Redesigning a minibinder for an MmcQ/YjbR family protein

The surface this binder covered was made mostly of loops, rich in phenylalanine and proline, beside an exposed strand carrying a tryptophan and a helix carrying an arginine. It belonged to an MmcQ/YjbR family DNA-binding protein from Actinomycetota, and the 86-residue minibinder lay across it with its second and third helices. All structures and binding effects here were computed rather than measured, so they may be mistaken.

The target sequence: MRADLPEPPEQVLQRFGPLGVSVCDGPFGIFRWHWKNIFVIELTERSVRGIRDTRFFPFARRGSGRSFVIPYDAIVSVKLASHPSPFSAMKVLSVAYRDGADLREKSIATWVSRAESAYALIRGHVPQDA

The starting binder: MFKSLKELKKEAKKVLKYLKKNAKTKAKKKLAKSIKYTIKYFLFFWKQVEKYPPKGSPTRREYLQIISNDYKEVIGNQLKKFNKLQ

Backbone model:
């Protein structure tokens, strides 16, 4: 293979959003800032990706919240928790990861079936040290 | 998929009626409430797409298609859980 040819795109194993996806830097909470309905979540062979997609909310194109990539080998832990709202049909997927020297967290709230499927996929790709 | 808000509302009413008739345990009643909130969420987004027309007329059809597909997937999966719940 010639070095100047583009590599094949990573295979996307699961994709959902932007509707019904809330993203938060750090722990999820009802009093913390959330980016609602502006991120598509893609789970690839190598990473969790959050892709900014503001097609439903064009005003939000100028807002904060940037696309992100979290390689599975940077993930320290993944957790799945109930949504703090008692009648919500969502769960919170929390990903703790290394970003250079920093330990960071992304929280992703989405529908239960999507959150459970994403959790299982990420756990299957995160290295488990004995 | 759904051609209008009226059609989505009609389908949503069928689901809510089914849930009310069949939510006989405390666990099923709790899940039925969660499904009700999920339906309200999709109705809200449909109204938003109709209220705030996006740039480029064809993208409205795309947005409504996404809402329709997501509704069917998400509500379908929640109903499967509801039916299996004791």
């Amino acid at each position: 293979m010639r070095a100047d040819l583009p590599e094949p795109p990573e295979q996307v194993l699961q994709r959902f959003g932007p509707l019904g996806v809330s993203v938060c830097d750090g722990p999820f909470g009802i009093f913390r800032w959330h980016w609602k309905n502006i991120f598509v979540i893609e789970l690839t062979e190598r990473s969790v990706r959050g892709i900014r997609d503001t097609r439903f909310f064009p005003f939000a194109r100028r807002g904060s919240g940037r696309s992100f990539v979290i390689p599975y080998d940077a993930i320290v832990s993944v957790k799945l928790a109930s949504h703090p709202s008692p009648f919500s049909a969502m769960k919170v997927l929390s990903v703790a990861y290394r970003d250079g020297a920093d330990l960071r967290e992304k929280s992703i709230a989405t529908w239960v079936s999507r959150a459970e499927s994403a959790y299982a996929l990420i756990r299957g790709h995160v290295p488990q040290d004995a | 998929m759904f051609k209008s808000l009226k059609e989505l509302k009609k389908e949503a009413k069928k689901v809510l009626k089914y849930l009310k008739k069949n939510a006989k345990t405390k666990a099923k009643k709790k899940l039925a409430k969660s499904i009700k909130y999920t339906i309200k969420y999709f109705l809200f987004f449909w109204k938003q797409v109709e209220k705030y027309p996006p740039k480029g007329s064809p993208t409205r059809r795309e947005y409504l298609q996404i809402i329709s597909n997501d509704y069917k997937e998400v509500i379908g999966n929640q109903l499967k859980k509801f039916n299996k719940l004791q």

Each variant was made from the running best, initially this starting binder, and compared with it.

1. The K33R and E62Q variant was judged equivalent to the running best in predicted binding. Arginine at binder position 33 rested against the target's Phe87 as lysine had, and position 62 made no lasting contact as either glutamate or glutamine. Neither replacement was kept.

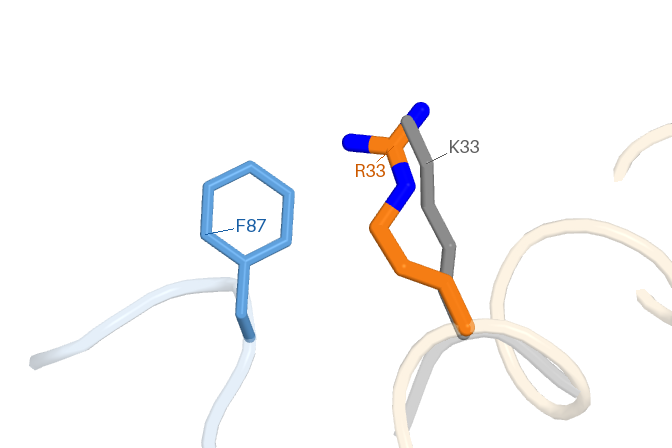
K33R beside the target's Phe87, with the old side chain in gray, the new one in orange and target residues in blue. Throughout, dashed lines are the polar contacts of just the one model drawn; some don't hold up in repeat predictions, and the text doesn't count them.

2. With K33I, Y37F and F45M, the binder appeared in the model to bind more tightly. Its Ile33 and Phe37 both lay against the target's Phe87, like their predecessors, while Met45 kept the target's Leu19 and Phe57 but no longer reached Asn37. Shedding a charge and a hydroxyl beside an aromatic ring may have helped, though no single replacement could be credited. All three were carried forward.

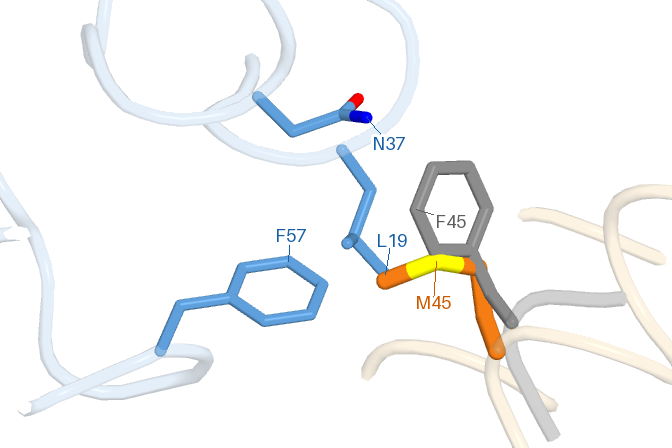
F45M with the target's Leu19, Asn37 and Phe57.

3. Predicted binding after M45D and I66K improved greatly. The binder's Met45 had offered only nonpolar contact, whereas Asp45 still touched the target's Leu19 and added a salt bridge to Lys36 and a hydrogen bond to Asn37. Binder position 66 lost its contact with the target's Phe56, and the binder's Tyr41 traded hydrogen bonds for more packing. Matching a lysine with a carboxylate was the likeliest source of the gain, but the replacements were not tested apart. This became the running best.

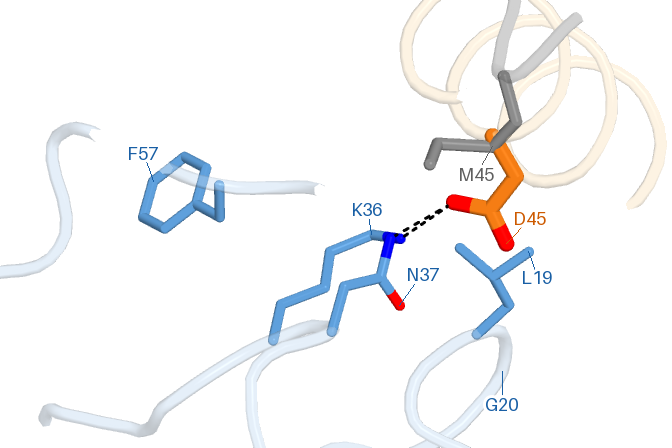
M45D among the target's Leu19, Lys36, Asn37 and Phe57.

4. The Q48N and Q78S variant was predicted to bind far less strongly than the running best. The binder's Gln48 had lain against the target's Phe56 and hydrogen-bonded to its backbone; the shorter asparagine touched Phe57 instead. Serine at binder position 78 lost the glutamine's contact with the target's Ala89. Both side chains may simply have become too short, and the variant was dropped.

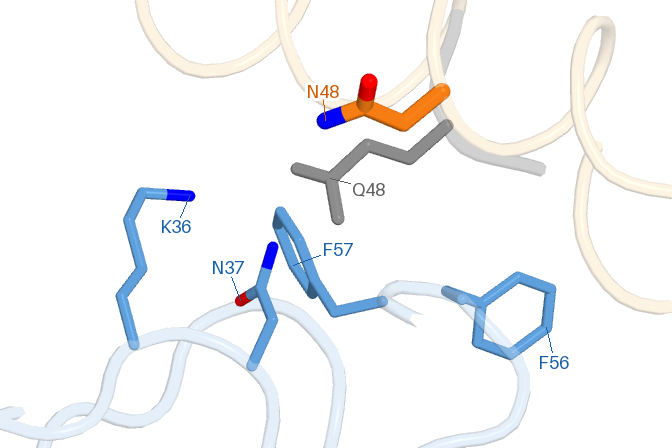
Q48N near the target's Asn37, Phe56 and Phe57.

5. The E73R variant's computed affinity sank below the running best. Arginine preserved the glutamate's hydrogen bond to the target's Ser113, but brought a positive charge close to the target's Arg114. Repulsion between the two was a plausible cause, and the binder kept Glu73.

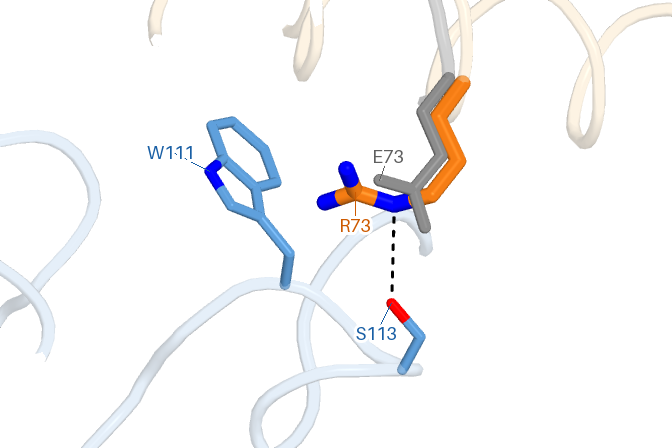
E73R with the target's Trp111 and Ser113.

6. The variant with P53L, I67D and V74F was judged far worse in predicted binding, and could not be placed reliably on the target. The binder's Pro53 had only grazed the target's Arg55, but its Ile67 had sat against Leu19 and its Val74 against Trp111. A charge in the first of those nonpolar contacts or a bulky ring in the second could have been responsible. None of the three was kept.

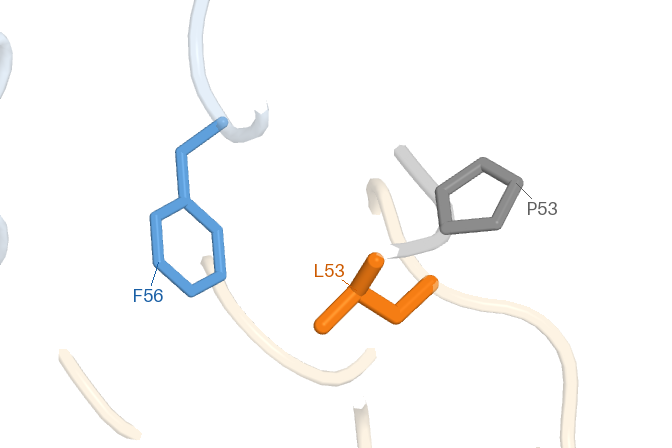
P53L near the target's Phe56.

7. With S34L, Y41L and Q78A, the modelled binder appeared to bind much less tightly, and its position became uncertain. Its Ser34 had hydrogen-bonded to the target's Pro86 and Ser88, its Tyr41 had nestled among Gly20, Lys36, Phe87, Met90 and Trp111, and its Gln78 had touched Ala89. Leucine offers neither serine's hydroxyl nor tyrosine's broad face, so there were several possible causes. The running best stood.

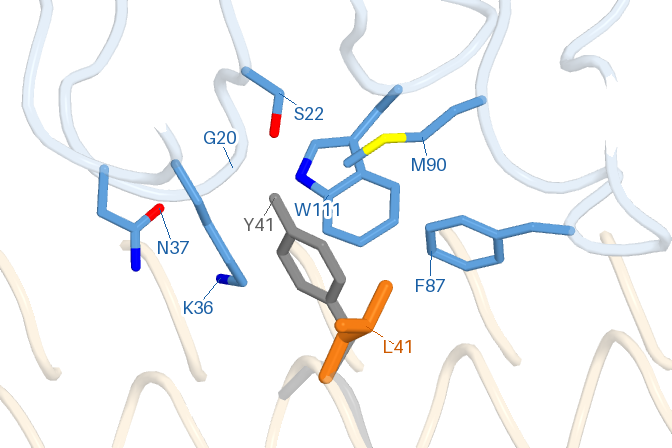
Y41L, laid onto the earlier design's pose, among the target's Gly20, Lys36, Phe87, Met90 and Trp111.

8. Modelled binding after S34A deteriorated. The binder's serine had hydrogen-bonded to the backbone of the target's Pro86 and to Ser88, whereas alanine merely leaned on Phe87. Since only a hydroxyl was removed, those bonds to the loop seemed to matter, and Ser34 stayed.

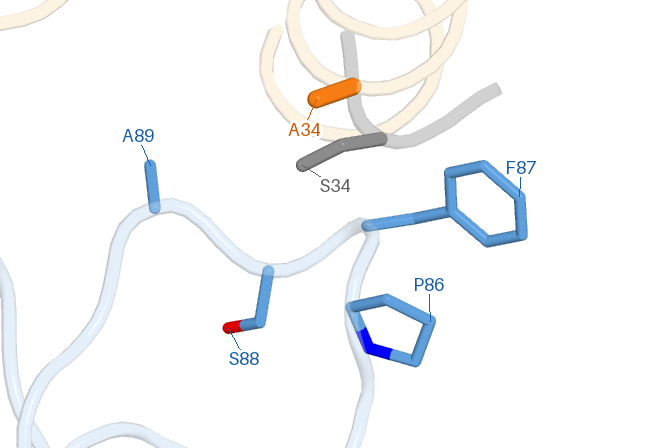
S34A against the target's loop from Pro86 to Ala89.

9. The F44H, Y52N and K55R variant was expected to bind less strongly than the running best. The binder's His44 only brushed the target's Lys36, where phenylalanine had made firm contact. Its Asn52 gained a hydrogen bond to the backbone of the target's Phe56 but lost the tyrosine's contact with Pro58, and its new arginine hardly reached the target's Arg55. The polar gains perhaps failed to repay the lost packing. The variant was set aside.

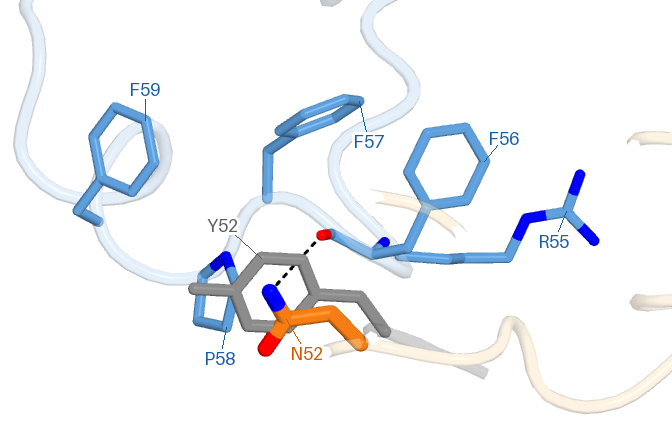
Y52N beside the target's loop from Arg55 to Phe59.

10. The V74L variant's predicted affinity fell far below the running best. Leucine met the target's Trp111 just as valine had, but the binder's neighboring Glu73 lost its hydrogen bond to the target's Ser113. The longer side chain may have nudged the helix away, although the contacts did not fully explain so large a loss. Val74 was retained.

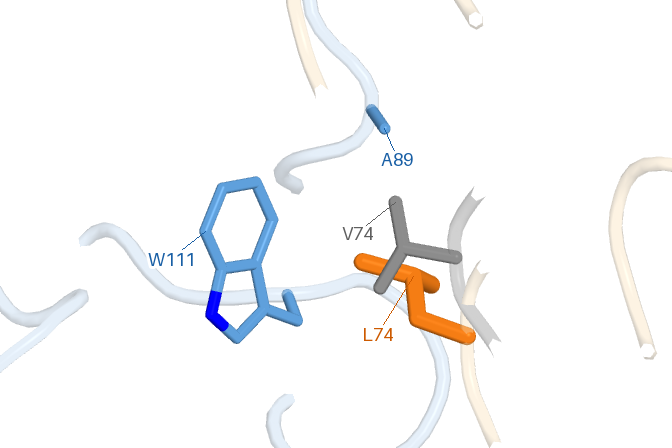
V74L with the target's Ala89 and Trp111.

11. The variant carrying Y41R, F42Y and E73Y was rated much worse in predicted binding, with no dependable placement on the target. The binder's Tyr41 and Phe42 had both contacted the target's Trp111, and its Glu73 had bonded to Ser113. Arginine at 41 would have put a positive charge in a largely nonpolar site beside the target's Lys36, one possible cause among three. All were discarded.

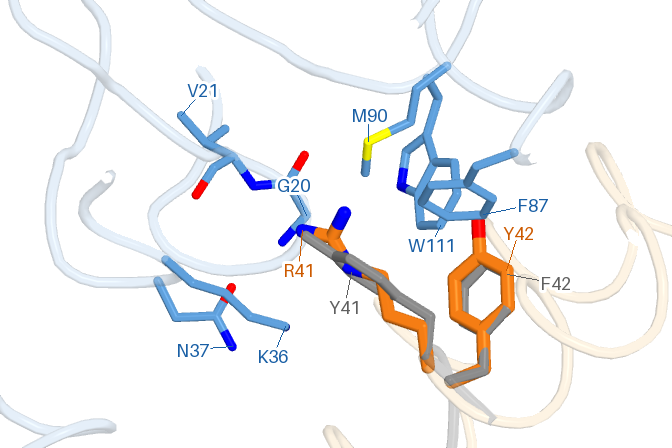
Y41R and F42Y, laid onto the earlier design's pose, near the target's Lys36, Phe87, Met90 and Trp111.

12. With Y63Q, the binder appeared in the prediction to bind far less tightly. Its Tyr63 had rested on the target's Leu19 and Phe56 while hydrogen-bonding to Arg55, and glutamine kept only the Phe56 contact. A ring tipped with a hydroxyl apparently joined these two target loops in a way the flexible amide could not. The replacement was not kept.

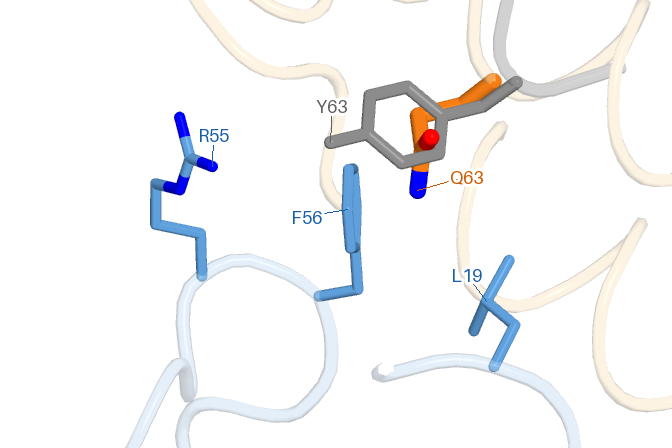
Y63Q with the target's Leu19, Arg55 and Phe56.

13. Computed binding after Y63D worsened. Aspartate lost the tyrosine's contact with the target's Leu19 and only skimmed Arg55 and Phe56, while the binder's Asp45 lost its hydrogen bond to the target's Asn37. New contacts elsewhere, including the binder's Lys30 and Leu31 with the target's Phe87, might explain why the loss was milder than with glutamine. Both results pointed to the value of Tyr63, which stayed.

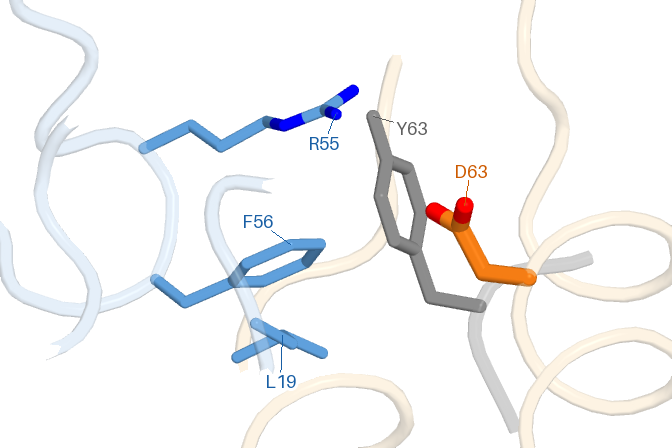
Y63D with the target's Leu19, Arg55 and Phe56.

14. The P53Q variant was predicted to bind more strongly than the running best. Proline, in the loop between the binder's second and third helices, had scarcely met the target's Arg55. Glutamine hydrogen-bonded to that residue's backbone, and the binder's Tyr63 now packed against it too. This firmer hold apparently outweighed losses elsewhere, including the hydrogen bond from the binder's Gln48 to the target's Phe56. The variant became the running best.

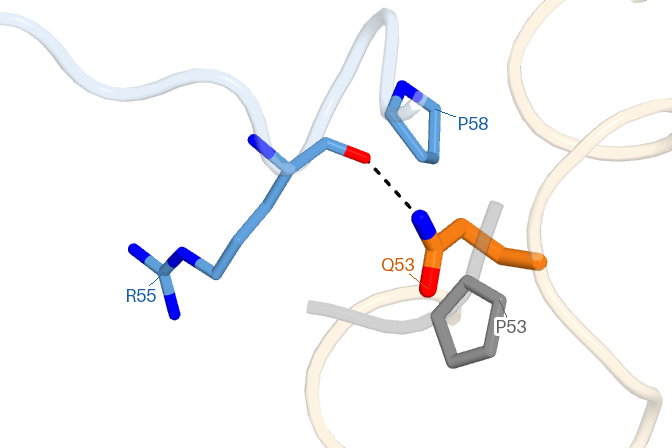
P53Q with the target's Arg55 and Pro58.

15. The F42A variant's expected affinity dropped far below the running best, and the model found no reliable arrangement for the pair. The binder's Phe42 had lain against the target's Trp111, a contact that a methyl group could hardly replace. The ring may also have supported the binder's own fold. It was left in place.

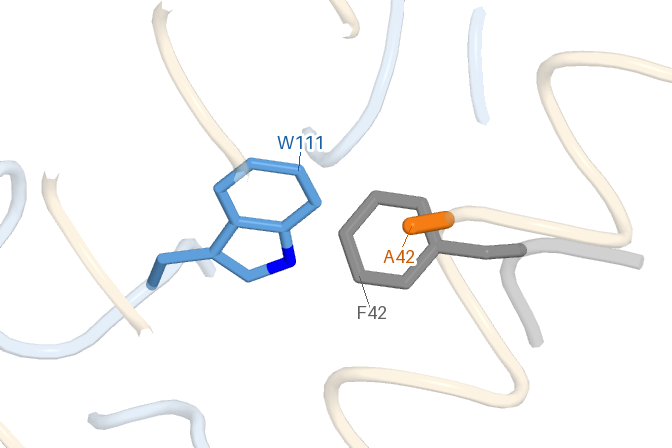
F42A beside the target's Trp111.

16. The F42W and I67Q variant was judged far worse in computed binding. Tryptophan at binder position 42 made no stable contact where phenylalanine had met the target's Trp111, and glutamine at 67 still touched Leu19, though with a more polar side chain. Contacts were gained at the target's Phe56 and lost at Pro86 and Gly20, suggesting that the binder had shifted. Neither replacement was carried forward.

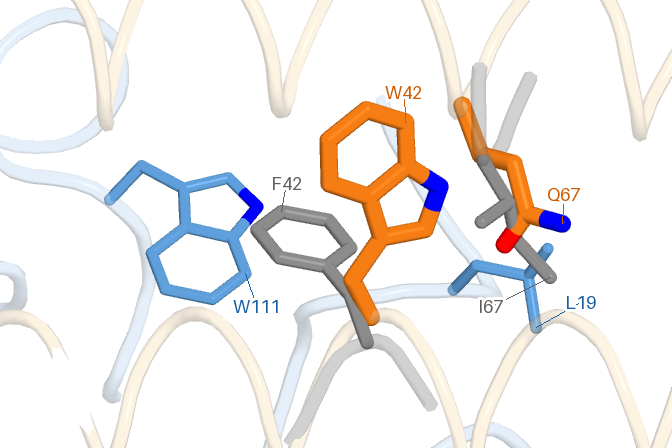
F42W and I67Q with the target's Trp111 and Leu19.

17. With K66M and Q78E, the modelled binder appeared to bind about as tightly as before. Its Met66 settled against the target's Leu19, which lysine had only grazed, and its Glu78 kept the contact with Ala89. Meanwhile the binder's Ser34 exchanged its hydrogen bonds to the target's Pro86 and Ser88 for one to the backbone of Phe87. Gains and losses may have cancelled, and the running best was unchanged.

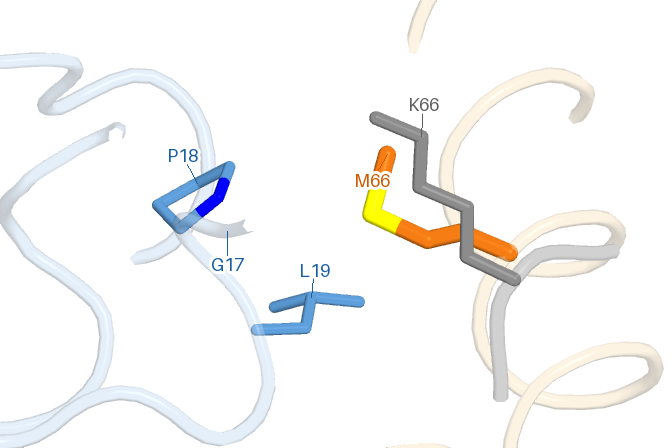
K66M beside the target's Gly17, Pro18 and Leu19.

18. Predicted binding after Y41F, F42I and I67M declined. The binder's Phe41 kept the tyrosine's partners except the target's Gly20, its Ile42 still met Trp111, and its Met67 still met Leu19. The binder's Tyr63 also lost its packing against the target's Arg55. Keeping these positions nonpolar was evidently not enough, perhaps because exact shape mattered, but the loss could not be assigned to one replacement. The variant was dropped.

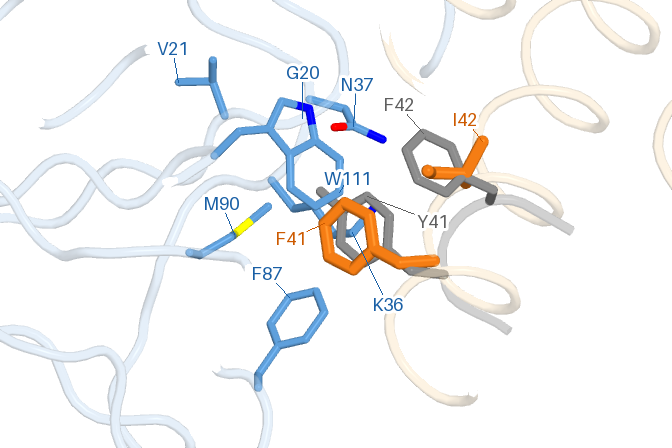
Y41F and F42I near the target's Gly20, Lys36, Phe87, Met90 and Trp111.

The best design overall was variant 14, which differed from the start by K33I, Y37F, F45D, P53Q and I66K. It was predicted to bind far better than the starting binder, with a confidently modelled interface.

Its sequence: MFKSLKELKKEAKKVLKYLKKNAKTKAKKKLAISIKFTIKYFLFDWKQVEKYQPKGSPTRREYLQKISNDYKEVIGNQLKKFNKLQ

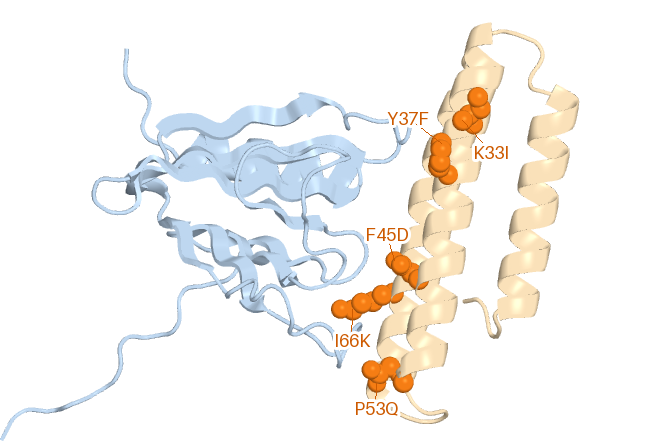
The final complex, with the target in pale blue, the binder in pale orange and the side chains that differ from the start as orange spheres.

The predictions favored a closely fitted nonpolar center. The target's Trp111 was covered by the binder's Tyr41, Phe42 and Val74, with Tyr41 also reaching Phe87 and Met90. The target's Leu19 was met by the binder's Ile67 and Tyr63, the latter extending to Arg55 and Phe56. The clearest evidence came from single replacements, which favored phenylalanine over alanine at 42, valine over leucine at 74 and tyrosine over smaller polar residues at 63. The case for Tyr41 and Ile67 rested on combined replacements.

Around that center, the predictions favored polar side chains with specific partners: the binder's Ser34 for the target's Pro86 to Ser88 loop, Gln53 for the backbone of Arg55, Glu73 for Ser113 and, probably, Asp45 for Lys36 and Asn37. The binder's Glu62 and Asp70 also formed salt bridges with the target's Arg55 and Arg114 in the final model, though neither was tested alone. The changes to avoid, on these predictions, were a positive charge near the target's Arg114, extra length at binder position 74, loss of the hydroxyl at 34, loss of the ring at 42 or 63 and, less certainly, shortening the glutamines at 48 and 78.